Tuning a Helical Minibinder Against Endonuclease YncB

The starting design is a 68-residue minibinder that lays three helices against its target, endonuclease YncB, a thermonuclease-family protein from Rhodospirillaceae. The structures here are computed rather than measured, as is every judgment of whether a mutation strengthens, weakens or preserves binding.

Target sequence: MGPRPDTAVPAGSEPERRPARDAVRAVGCAVLLLVGGSATPAQADAAGSACIEDGDTLHIDGRRAYGKCRGGQEVVLYGIDAPELEQTCLHDAREWPCGLQAASTLLRLTLDRTVTCEGNSWNRDGALIAVCHVDDVELNHTMVRLGLAVSDGTRYAREEGAARAEHAGMWIGTFERPAEWRAAH

Starting binder: MKKEKKLAKKLLKKLKKYLKKMVEGEKLTSKERKEYRKAFKTYFSMPGDDAQSAFQELLLAYDEILNQ

Backbone model:
């Protein structure tokens, strides 16, 4: 009989609490720990501070000029589409500035933090199409889960479903999908 | 410079007016909606060298309106 399911915490998941061994072992282990063998983490395709352009577009190490981000690496968040910056949404026939809310939220998630982005494709304007993180928080997932972007394709359809069920963000009411709003404005 | 700063303050005041209306649940007319979008576009098209100044001022203003 294998491990019981209610003991689902294997020994590897709890930090080992061994008393520090004597100075000889501590010296050896300490030297190994100090010098040792950090695995080199996989590098992000872009990493740095973020200049937020709207709820799904940012520039890693960019700088704002003329109300737009300039320089650095332009990044479009993969698989999501956020409302345009000046776009509004409806709640009970009343407008609210959902584009500004989406950009504000993305700014709050990234301000004074290192943003890491990984992607393997580029649009025709040279933007990296990527999944981005601040520490363990995935930005793409979070924007859709909060109802401040829609899933573009199927990658975030589950998060969109959850946001819709909770009436989160734009799902509190009705809205023109960002692509359609862009085409009309 | 002083003209641009004065215009930016005027545009920010106008944007705050419409943001406050929206947060308080008032309907915007078609004319007000167009004015909001025009003021928004002009505000973000103004020459300026501090992204934290213009963008963050608007976001701060919006946050204050939300939390009143």
């Amino acid at each position: 009989m294998g491990p019981r399911p209610d003991t689902a915490v294997p020994a590897g998941s709890e930090p080992e609490r061994r008393p520090a061994r004597d100075a000889v072992r501590a010296v050896g282990c300490a030297v190994l720990l100090l010098v040792g063998g950090s695995a080199t983490p996989a590098q992000a395709d872009a990493a740095g501070s973020a200049c937020i352009e709207d709820g799904d577009t940012l520039h890693i190490d960019g700088r704002r000029a003329y109300g737009k981000c300039r320089g650095g690496q332009e990044v479009v968040l993969y698989g999501i589409d956020a409302p345009e910056l000046e776009q509004t949404c409806l709640h009970d026939a009343r407008e609210w500035p959902c584009g500004l809310q989406a950009a504000s939220t993305l700014l709050r998630l990234t301000l004074d933090r290192t943003v890491t982005c990984e992607g393997n494709s580029w649009n025709r304007d040279g933007a990296l199409i990527a999944v981005c993180h601040v520490d363990d928080v995935e930005l793409n997932h979070t924007m859709v889960r909060l109802g401040l972007a829609v899933s573009d394709g199927t990658r975030y359809a589950r998060e969109e479903g959850a946001a819709r069920a909770e009436h989160a963000g734009m799902w509190i009411g009705t809205f023109e999908r960002p692509a359609e709003w862009r085409a009309a404005h | 410079m002083k003209k641009e700063k004065k215009l930016a303050k005027k545009l920010l005041k106008k944007l705050k007016k419409y943001l406050k209306k929206m947060v308080e649940g008032e309907k915007l007319t078609s004319k007000e909606r167009k004015e909001y979008r025009k003021a928004f576009k002009t505000y973000f098209s103004m020459p300026g060298d501090d992204a934290q100044s213009a963008f963050q001022e608007l976001l701060l203003a919006y946050d204050e309106i939300l939390n009143q």

The binder's third helix sets Phe55, Leu58, Leu59 and Tyr62 against a target helix carrying Leu100, Ala103, Ser104 and Leu107. Its second helix places Phe40 on the target's Leu85, Glu86 and Leu100, while Leu19 and Met22 of the first cover the target's Pro97. Salt bridges join binder Arg33 to target Glu95 and binder Asp63 to target Arg108.

Each round mutates the parent sequence, meaning the best design so far, and is compared with it. Mutations always refer to binder residues.

Round 1. Is predicted binding lower or higher after Leu59 to Asn and Tyr62 to Ser?

Result: Much lower. In the parent, Leu59 rests on the target's Leu100, Ser104 and Leu107, while Tyr62 covers Pro97 and Leu100 and hydrogen-bonds to Gln101. The variant has no reliable placement on the target. Two smaller, polar side chains probably leave this greasy surface poorly covered, though their effects cannot be separated.

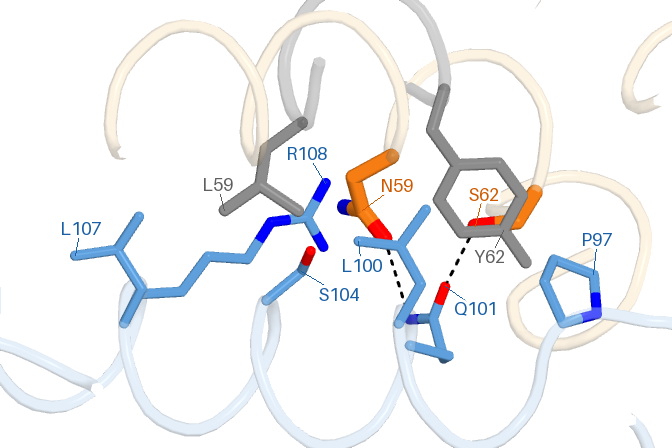
Leu59 to Asn and Tyr62 to Ser near target Pro97, Leu100, Gln101 and Leu107, with old side chains gray, new ones orange and target residues blue. Each close-up shows one of several predicted models, with close polar atoms joined by dashes; the text counts only contacts that most of the models share.

Round 2. Do Ser45 to Phe and Pro47 to Asn make a better, worse or equivalent binder?

Result: A worse binder, by prediction. Ser45, in the second helix, has no lasting hold on the target, and Pro47, in the following loop, leans on the target's Tyr66. The variant's position is uncertain. Losing proline may loosen the loop, but the bulky new phenylalanine could also be responsible.

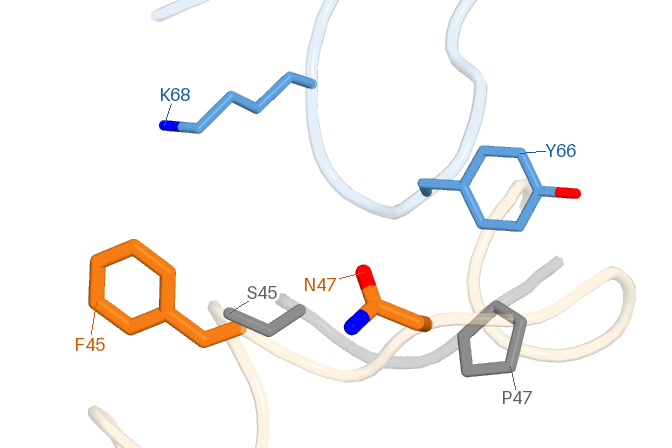
Ser45 to Phe and Pro47 to Asn beside target Tyr66 and Lys68.

Round 3. Suppose we drop Leu59 to Phe with Asp63 to Leu from the panel. Would we miss a better binder?

Result: Yes, keep it; it is predicted to bind better. Phe59 retains leucine's contacts with the target's Leu100, Ser104 and Leu107, reaches on to Ile52, Leu85 and Ala103, and adds a backbone hydrogen bond with Ser104. Leu63 gives up the salt bridge to Arg108 and lies against that residue and Ser104 instead.

The binder's Gln56 and Leu60 also settle onto the target's Leu107, while Met22 and Arg37 lose some packing. Broader nonpolar coverage seems to outweigh the lost charge pair, although neither mutation can take the credit alone. Both enter the parent sequence.

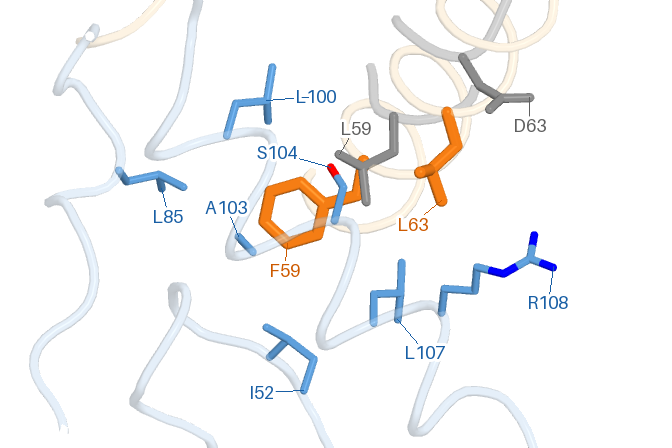
Leu59 to Phe and Asp63 to Leu with target Ile52, Leu85, Leu100, Ser104, Leu107 and Arg108.

Round 4. Does Gln56 to Trp lower or raise predicted binding?

Result: It lowers it sharply. Gln56, in the third helix, touches the target's Leu107, and tryptophan touches Leu111 as well. However, binder Leu58 leaves target Leu100, binder Leu60 leaves Leu107, and Phe59 loses its hydrogen bond with Ser104. The large ring may push the helix out of its seat, a cost that new contacts from the first helix apparently cannot repay.

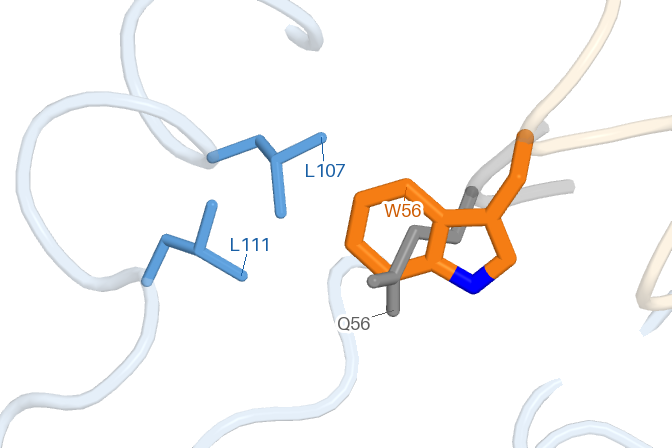
Gln56 to Trp beside target Leu107 and Leu111.

Round 5. How does Leu66 to Glu compare: better, worse or equivalent?

Result: A far worse binder in the calculation. Leu66, near the end of the third helix, packs against the target's Pro5, whereas glutamate finds no steady partner. The Phe59 hydrogen bond and Leu60's contact with target Leu107 also disappear, suggesting that leucine here helps position the whole helix.

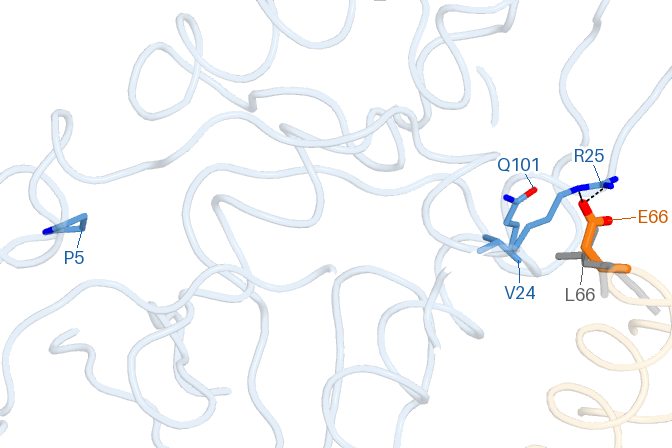
Leu66 to Glu with target Pro5, Val24, Arg25 and Gln101.

Round 6. Would skipping Ala51 to Val with Tyr62 to Phe cost us a better binder?

Result: No; predicted binding falls steeply, and no dependable pose emerges. Ala51 sits in the loop before the third helix without a regular target partner. Tyr62 lies on the target's Pro97, Leu100 and Gln101, and phenylalanine lacks the hydroxyl for hydrogen bonding to Gln101. That loss may matter, or the branched valine may strain the loop.

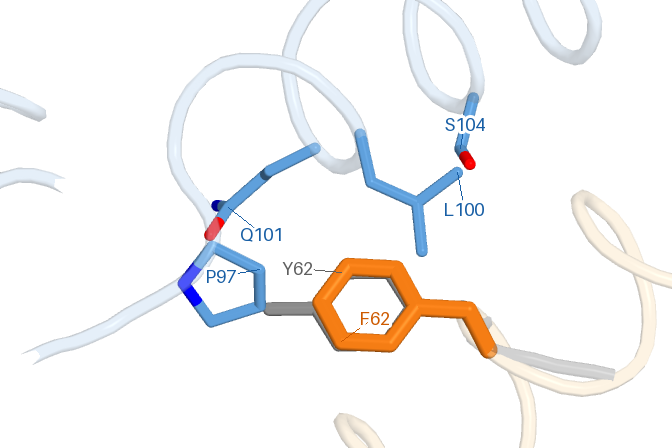
Tyr62 to Phe near target Pro97, Leu100, Gln101 and Ser104.

Round 7. Is predicted binding weaker or stronger after Met22 to Asn and Phe55 to Lys?

Result: Much weaker. The parent's Met22 covers the target's Pro97, and Phe55 nestles among Ile52, Glu53, Arg64 and Leu85. The variant cannot be placed with confidence. Both mutations trade away nonpolar packing, and lysine would bring a positive charge near the target's Arg64, so either could contribute.

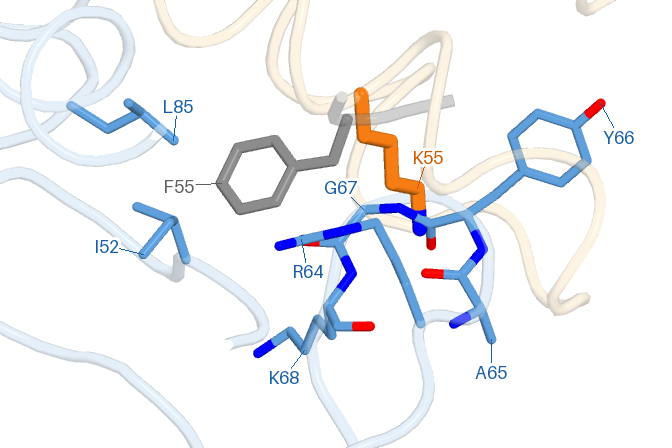
Phe55 to Lys, laid onto the earlier design's pose, near target Ile52, Arg64 and Leu85.

Round 8. Is Asp49 to Ile an improvement, a setback or neither?

Result: A large predicted setback. Asp49 is a loop residue with no consistent target contact, yet the isoleucine variant has no convincing pose. The contacts do not explain this. Aspartate often stabilizes turns and helix starts, so it may be shaping the binder itself.

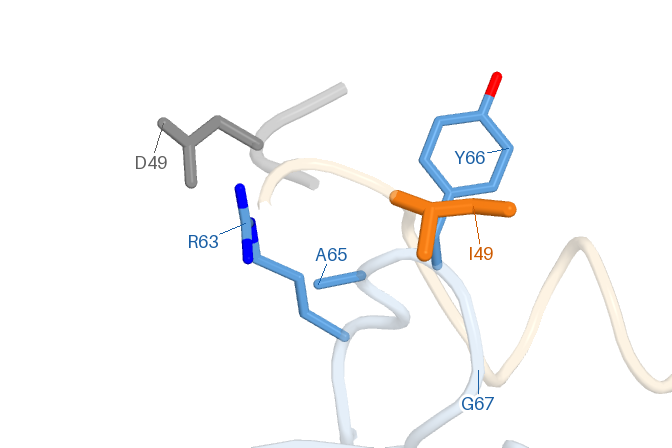
Asp49 to Ile, laid onto the earlier design's pose, near target Arg63, Ala65, Tyr66 and Gly67.

Round 9. If we leave Ala54 to His off the panel, do we miss a better binder?

Result: Yes; its computed binding is better. Ala54, early in the third helix, only grazes the target's Arg64, and histidine only grazes Gly67. Binder Leu66 also loses contact with target Pro5. Nothing in these contacts accounts for the gain. His54 joins Phe59 and Leu63 in the parent sequence.

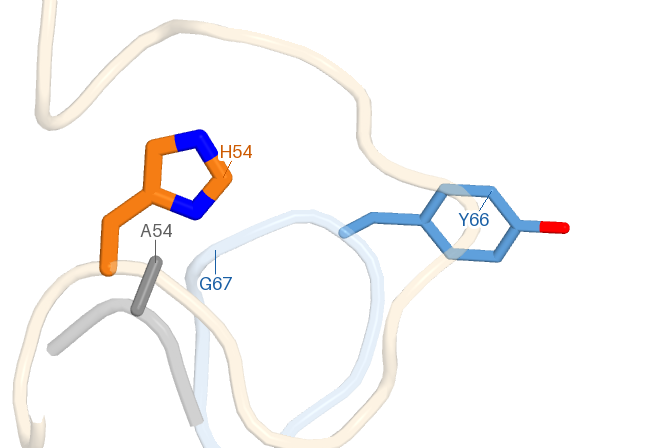
Ala54 to His beside target Tyr66 and Gly67.

Round 10. Do Val23 to Tyr and Phe55 to Asp move predicted binding down or up?

Result: Far down. Val23, in the first helix, has no stable target contact, while Phe55 now rests on the target's Arg64 and Gly67. The variant finds no trustworthy position. Aspartate might in principle pair with that arginine, but as in round 7, a charge at position 55 accompanies a heavy loss. In both cases a second mutation clouds the cause.

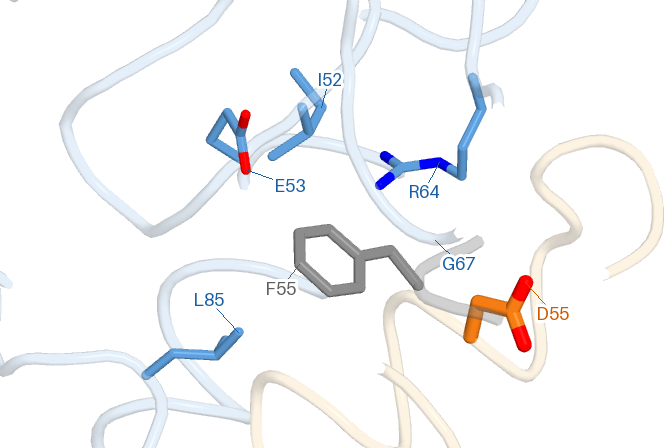
Phe55 to Asp, laid onto the earlier design's pose, near target Ile52, Glu53, Arg64 and Gly67.

Round 11. Weigh Met22 to Phe with Phe44 to Tyr: better, worse or equivalent?

Result: Far worse, as modelled. In the parent, Met22 meets the target's Pro97, and Phe44 in the second helix meets Leu85. The variant's placement is unresolved. A rigid ring may fit poorly where flexible methionine sat, or the added hydroxyl may be unwelcome beside the target's leucine.

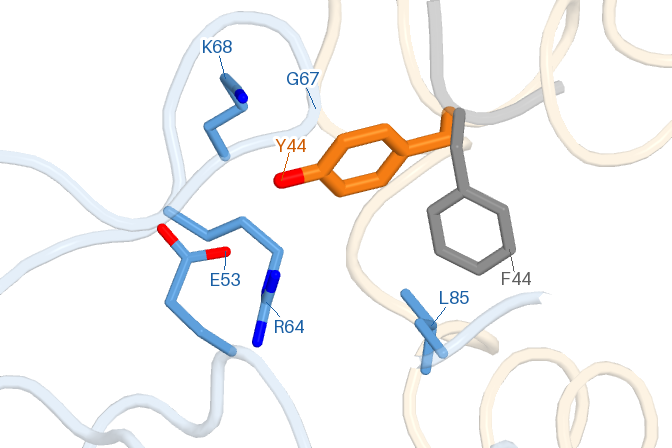
Phe44 to Tyr, laid onto the earlier design's pose, near target Arg64, Gly67 and Leu85.

Round 12. Would passing over Val23 to Asn with Met46 to Val mean missing a better binder?

Result: No; binding is expected to decline greatly. Val23 makes no steady contact, and the loop residue Met46 merely brushes the target's Tyr66 and Gly67. Such light contacts cannot explain why the variant lacks a credible pose. These residues may support the binder's own fold.

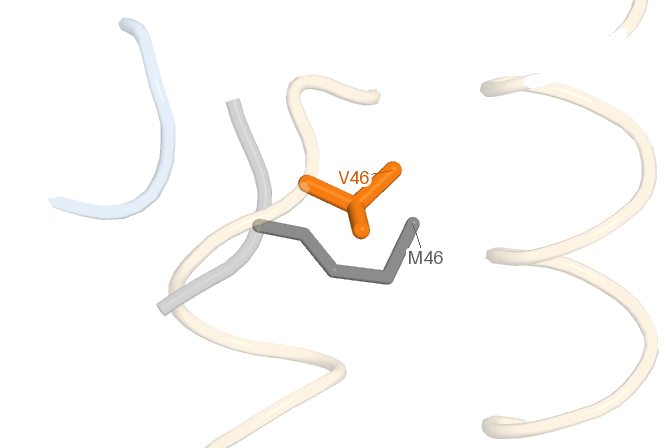
Met46 to Val, laid onto the earlier design's pose, with no target residue close enough to draw.

Round 13. Is predicted binding lower or higher after Phe44 to Leu?

Result: Much lower. Leucine still touches the target's Leu85, but the binder shifts. Its Met22 gains packing on target Thr88, Glu95 and Trp96, while its Arg37 loses a salt bridge to Glu95, Phe55 leaves Gly67 and Gln56 leaves Leu107. Phenylalanine's particular size and shape probably set how the binder sits.

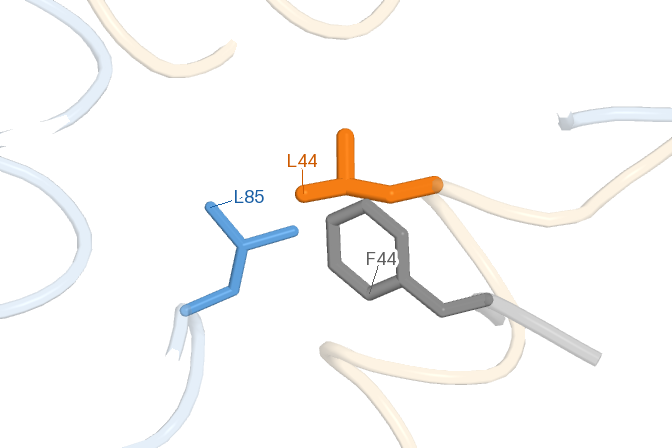
Phe44 to Leu against target Leu85.

Round 14. Does Ala51 to Gly give a better, worse or equivalent binder?

Result: A much worse one, by prediction. Alanine has no steady target contact, and glycine just skims the target's Arg64. Binder Met22 picks up target Trp96, but the salt bridge from binder Arg37 to target Glu95 goes. Glycine may make the loop too flexible. Valine here also fared badly, though in combination, so alanine may suit the loop's shape.

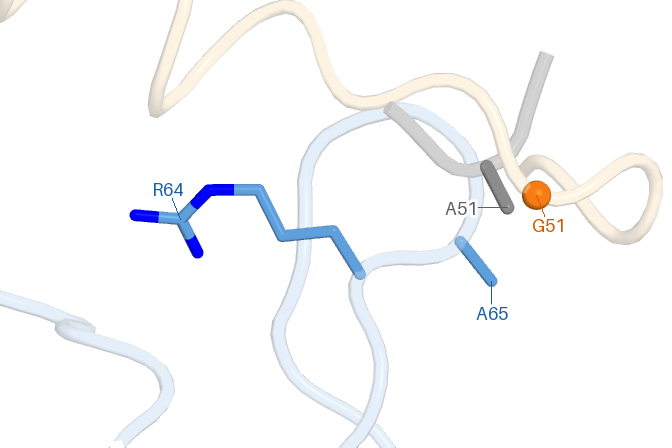
Ala51 to Gly near target Arg64 and Ala65.

Round 15. Suppose we set aside Phe59 to Val with Tyr62 to Phe. Would we lose a better binder?

Result: No; computed binding drops a long way. Of the broad patch under Phe59, from the target's Ile52 and Leu85 to Leu100 and Leu107, valine keeps only Ser104, and the backbone hydrogen bond goes. Phe62 preserves tyrosine's packing but loses the hydrogen bond to Gln101. The binder shifts too, giving up the same salt bridge as in round 14. An underfilled patch is a plausible cause, but the missing hydroxyl may share the blame.

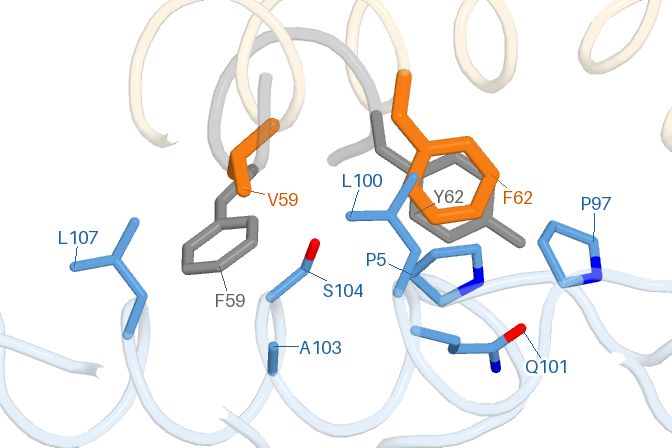
Phe59 to Val and Tyr62 to Phe with target Pro97, Leu100, Gln101, Ser104 and Leu107.

Round 16. Does Leu66 to Ala weaken or strengthen predicted binding?

Result: It weakens it greatly. Leu66 now lies against the target's Gln101, and alanine makes no lasting contact. Since both a charged and a small replacement fare badly, a sizeable nonpolar side chain seems useful here, perhaps partly for the binder's own packing.

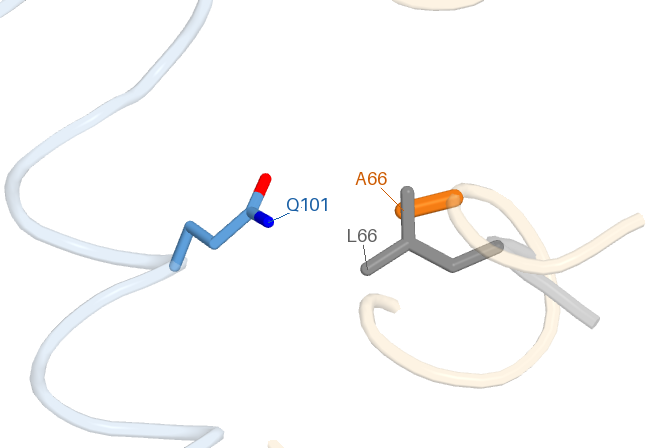
Leu66 to Ala beside target Gln101.

Round 17. Do Gln52 to Asn and Phe55 to Ile make a better, worse or equivalent binder?

Result: A better binder, as predicted by the modelling. The binder's Gln52, in the loop, has no steady partner, but Asn52 hydrogen-bonds to the backbone of the target's Ala50 and Ile52 and touches Leu107. Where Phe55 rested on the target's Arg64 and Gly67, Ile55 packs against its Ile52, Ala103, Ser104 and Leu107.

The pose shifts: binder Met22 trades target Pro97 for Thr88 and Glu95, binder Arg37 swaps its Glu95 salt bridge for packing on Glu86, and binder Leu19 leaves target Leu100. A short amide suits an exposed strand backbone, and isoleucine suits the neighboring nonpolar patch, so the two may cooperate. Neither is tested alone, and both are kept.

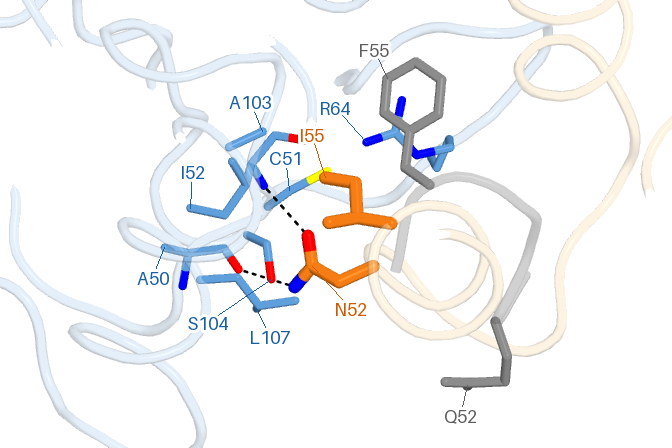
Phe55 to Ile and Gln52 to Asn with target Ala50, Cys51, Ile52, Ala103 and Leu107.

That variant is the best overall, carrying Gln52 to Asn, Ala54 to His, Phe55 to Ile, Leu59 to Phe and Asp63 to Leu. It is predicted to bind far better than the starting design, and its interface is modelled with confidence.

Final binder: MKKEKKLAKKLLKKLKKYLKKMVEGEKLTSKERKEYRKAFKTYFSMPGDDANSHIQELFLAYLEILNQ

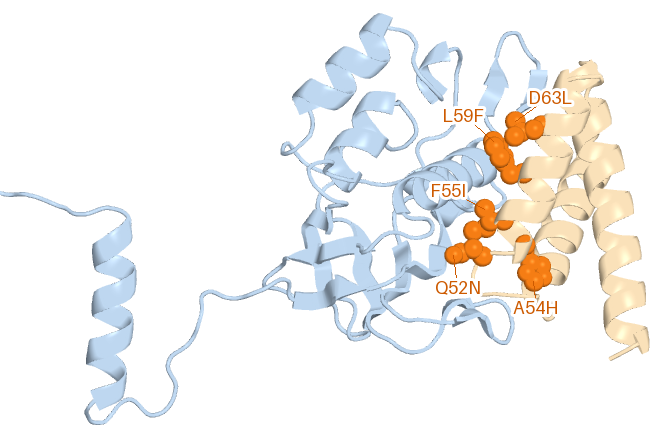
The whole final complex, with the target pale blue, the binder pale orange and side chains that differ from the start as orange spheres.

So what does this target want? The predictions favor nonpolar coverage of its helix from Leu100 to Leu107, supplied by the binder's Ile55, Leu58 and Phe59, with Gln56 alongside. They favor phenylalanine at binder position 44 against the target's Leu85, next to the untested Phe40. Binder Leu19 and Tyr62 cover the target's Pro97, and Met22 lies on Thr88 and Glu95.

Polar groups complete the modelled interface. Binder Asn52 and Ala51 make backbone hydrogen bonds with the target's strands, while binder Arg33 and Lys41 pair with target Glu95 and Glu86, and binder Arg37 hydrogen-bonds to target His185. The predictions also favor keeping the binder's Asp49, His54 and Leu66, although final contacts do not explain their value.

On single-mutation evidence, the predictions argue against tryptophan at binder position 56, leucine at 44, isoleucine at 49, glycine at 51, and glutamate or alanine at 66. Paired mutations suggest, less firmly, avoiding a charge at 55, a small side chain at 59, and replacement of Met22 or Tyr62.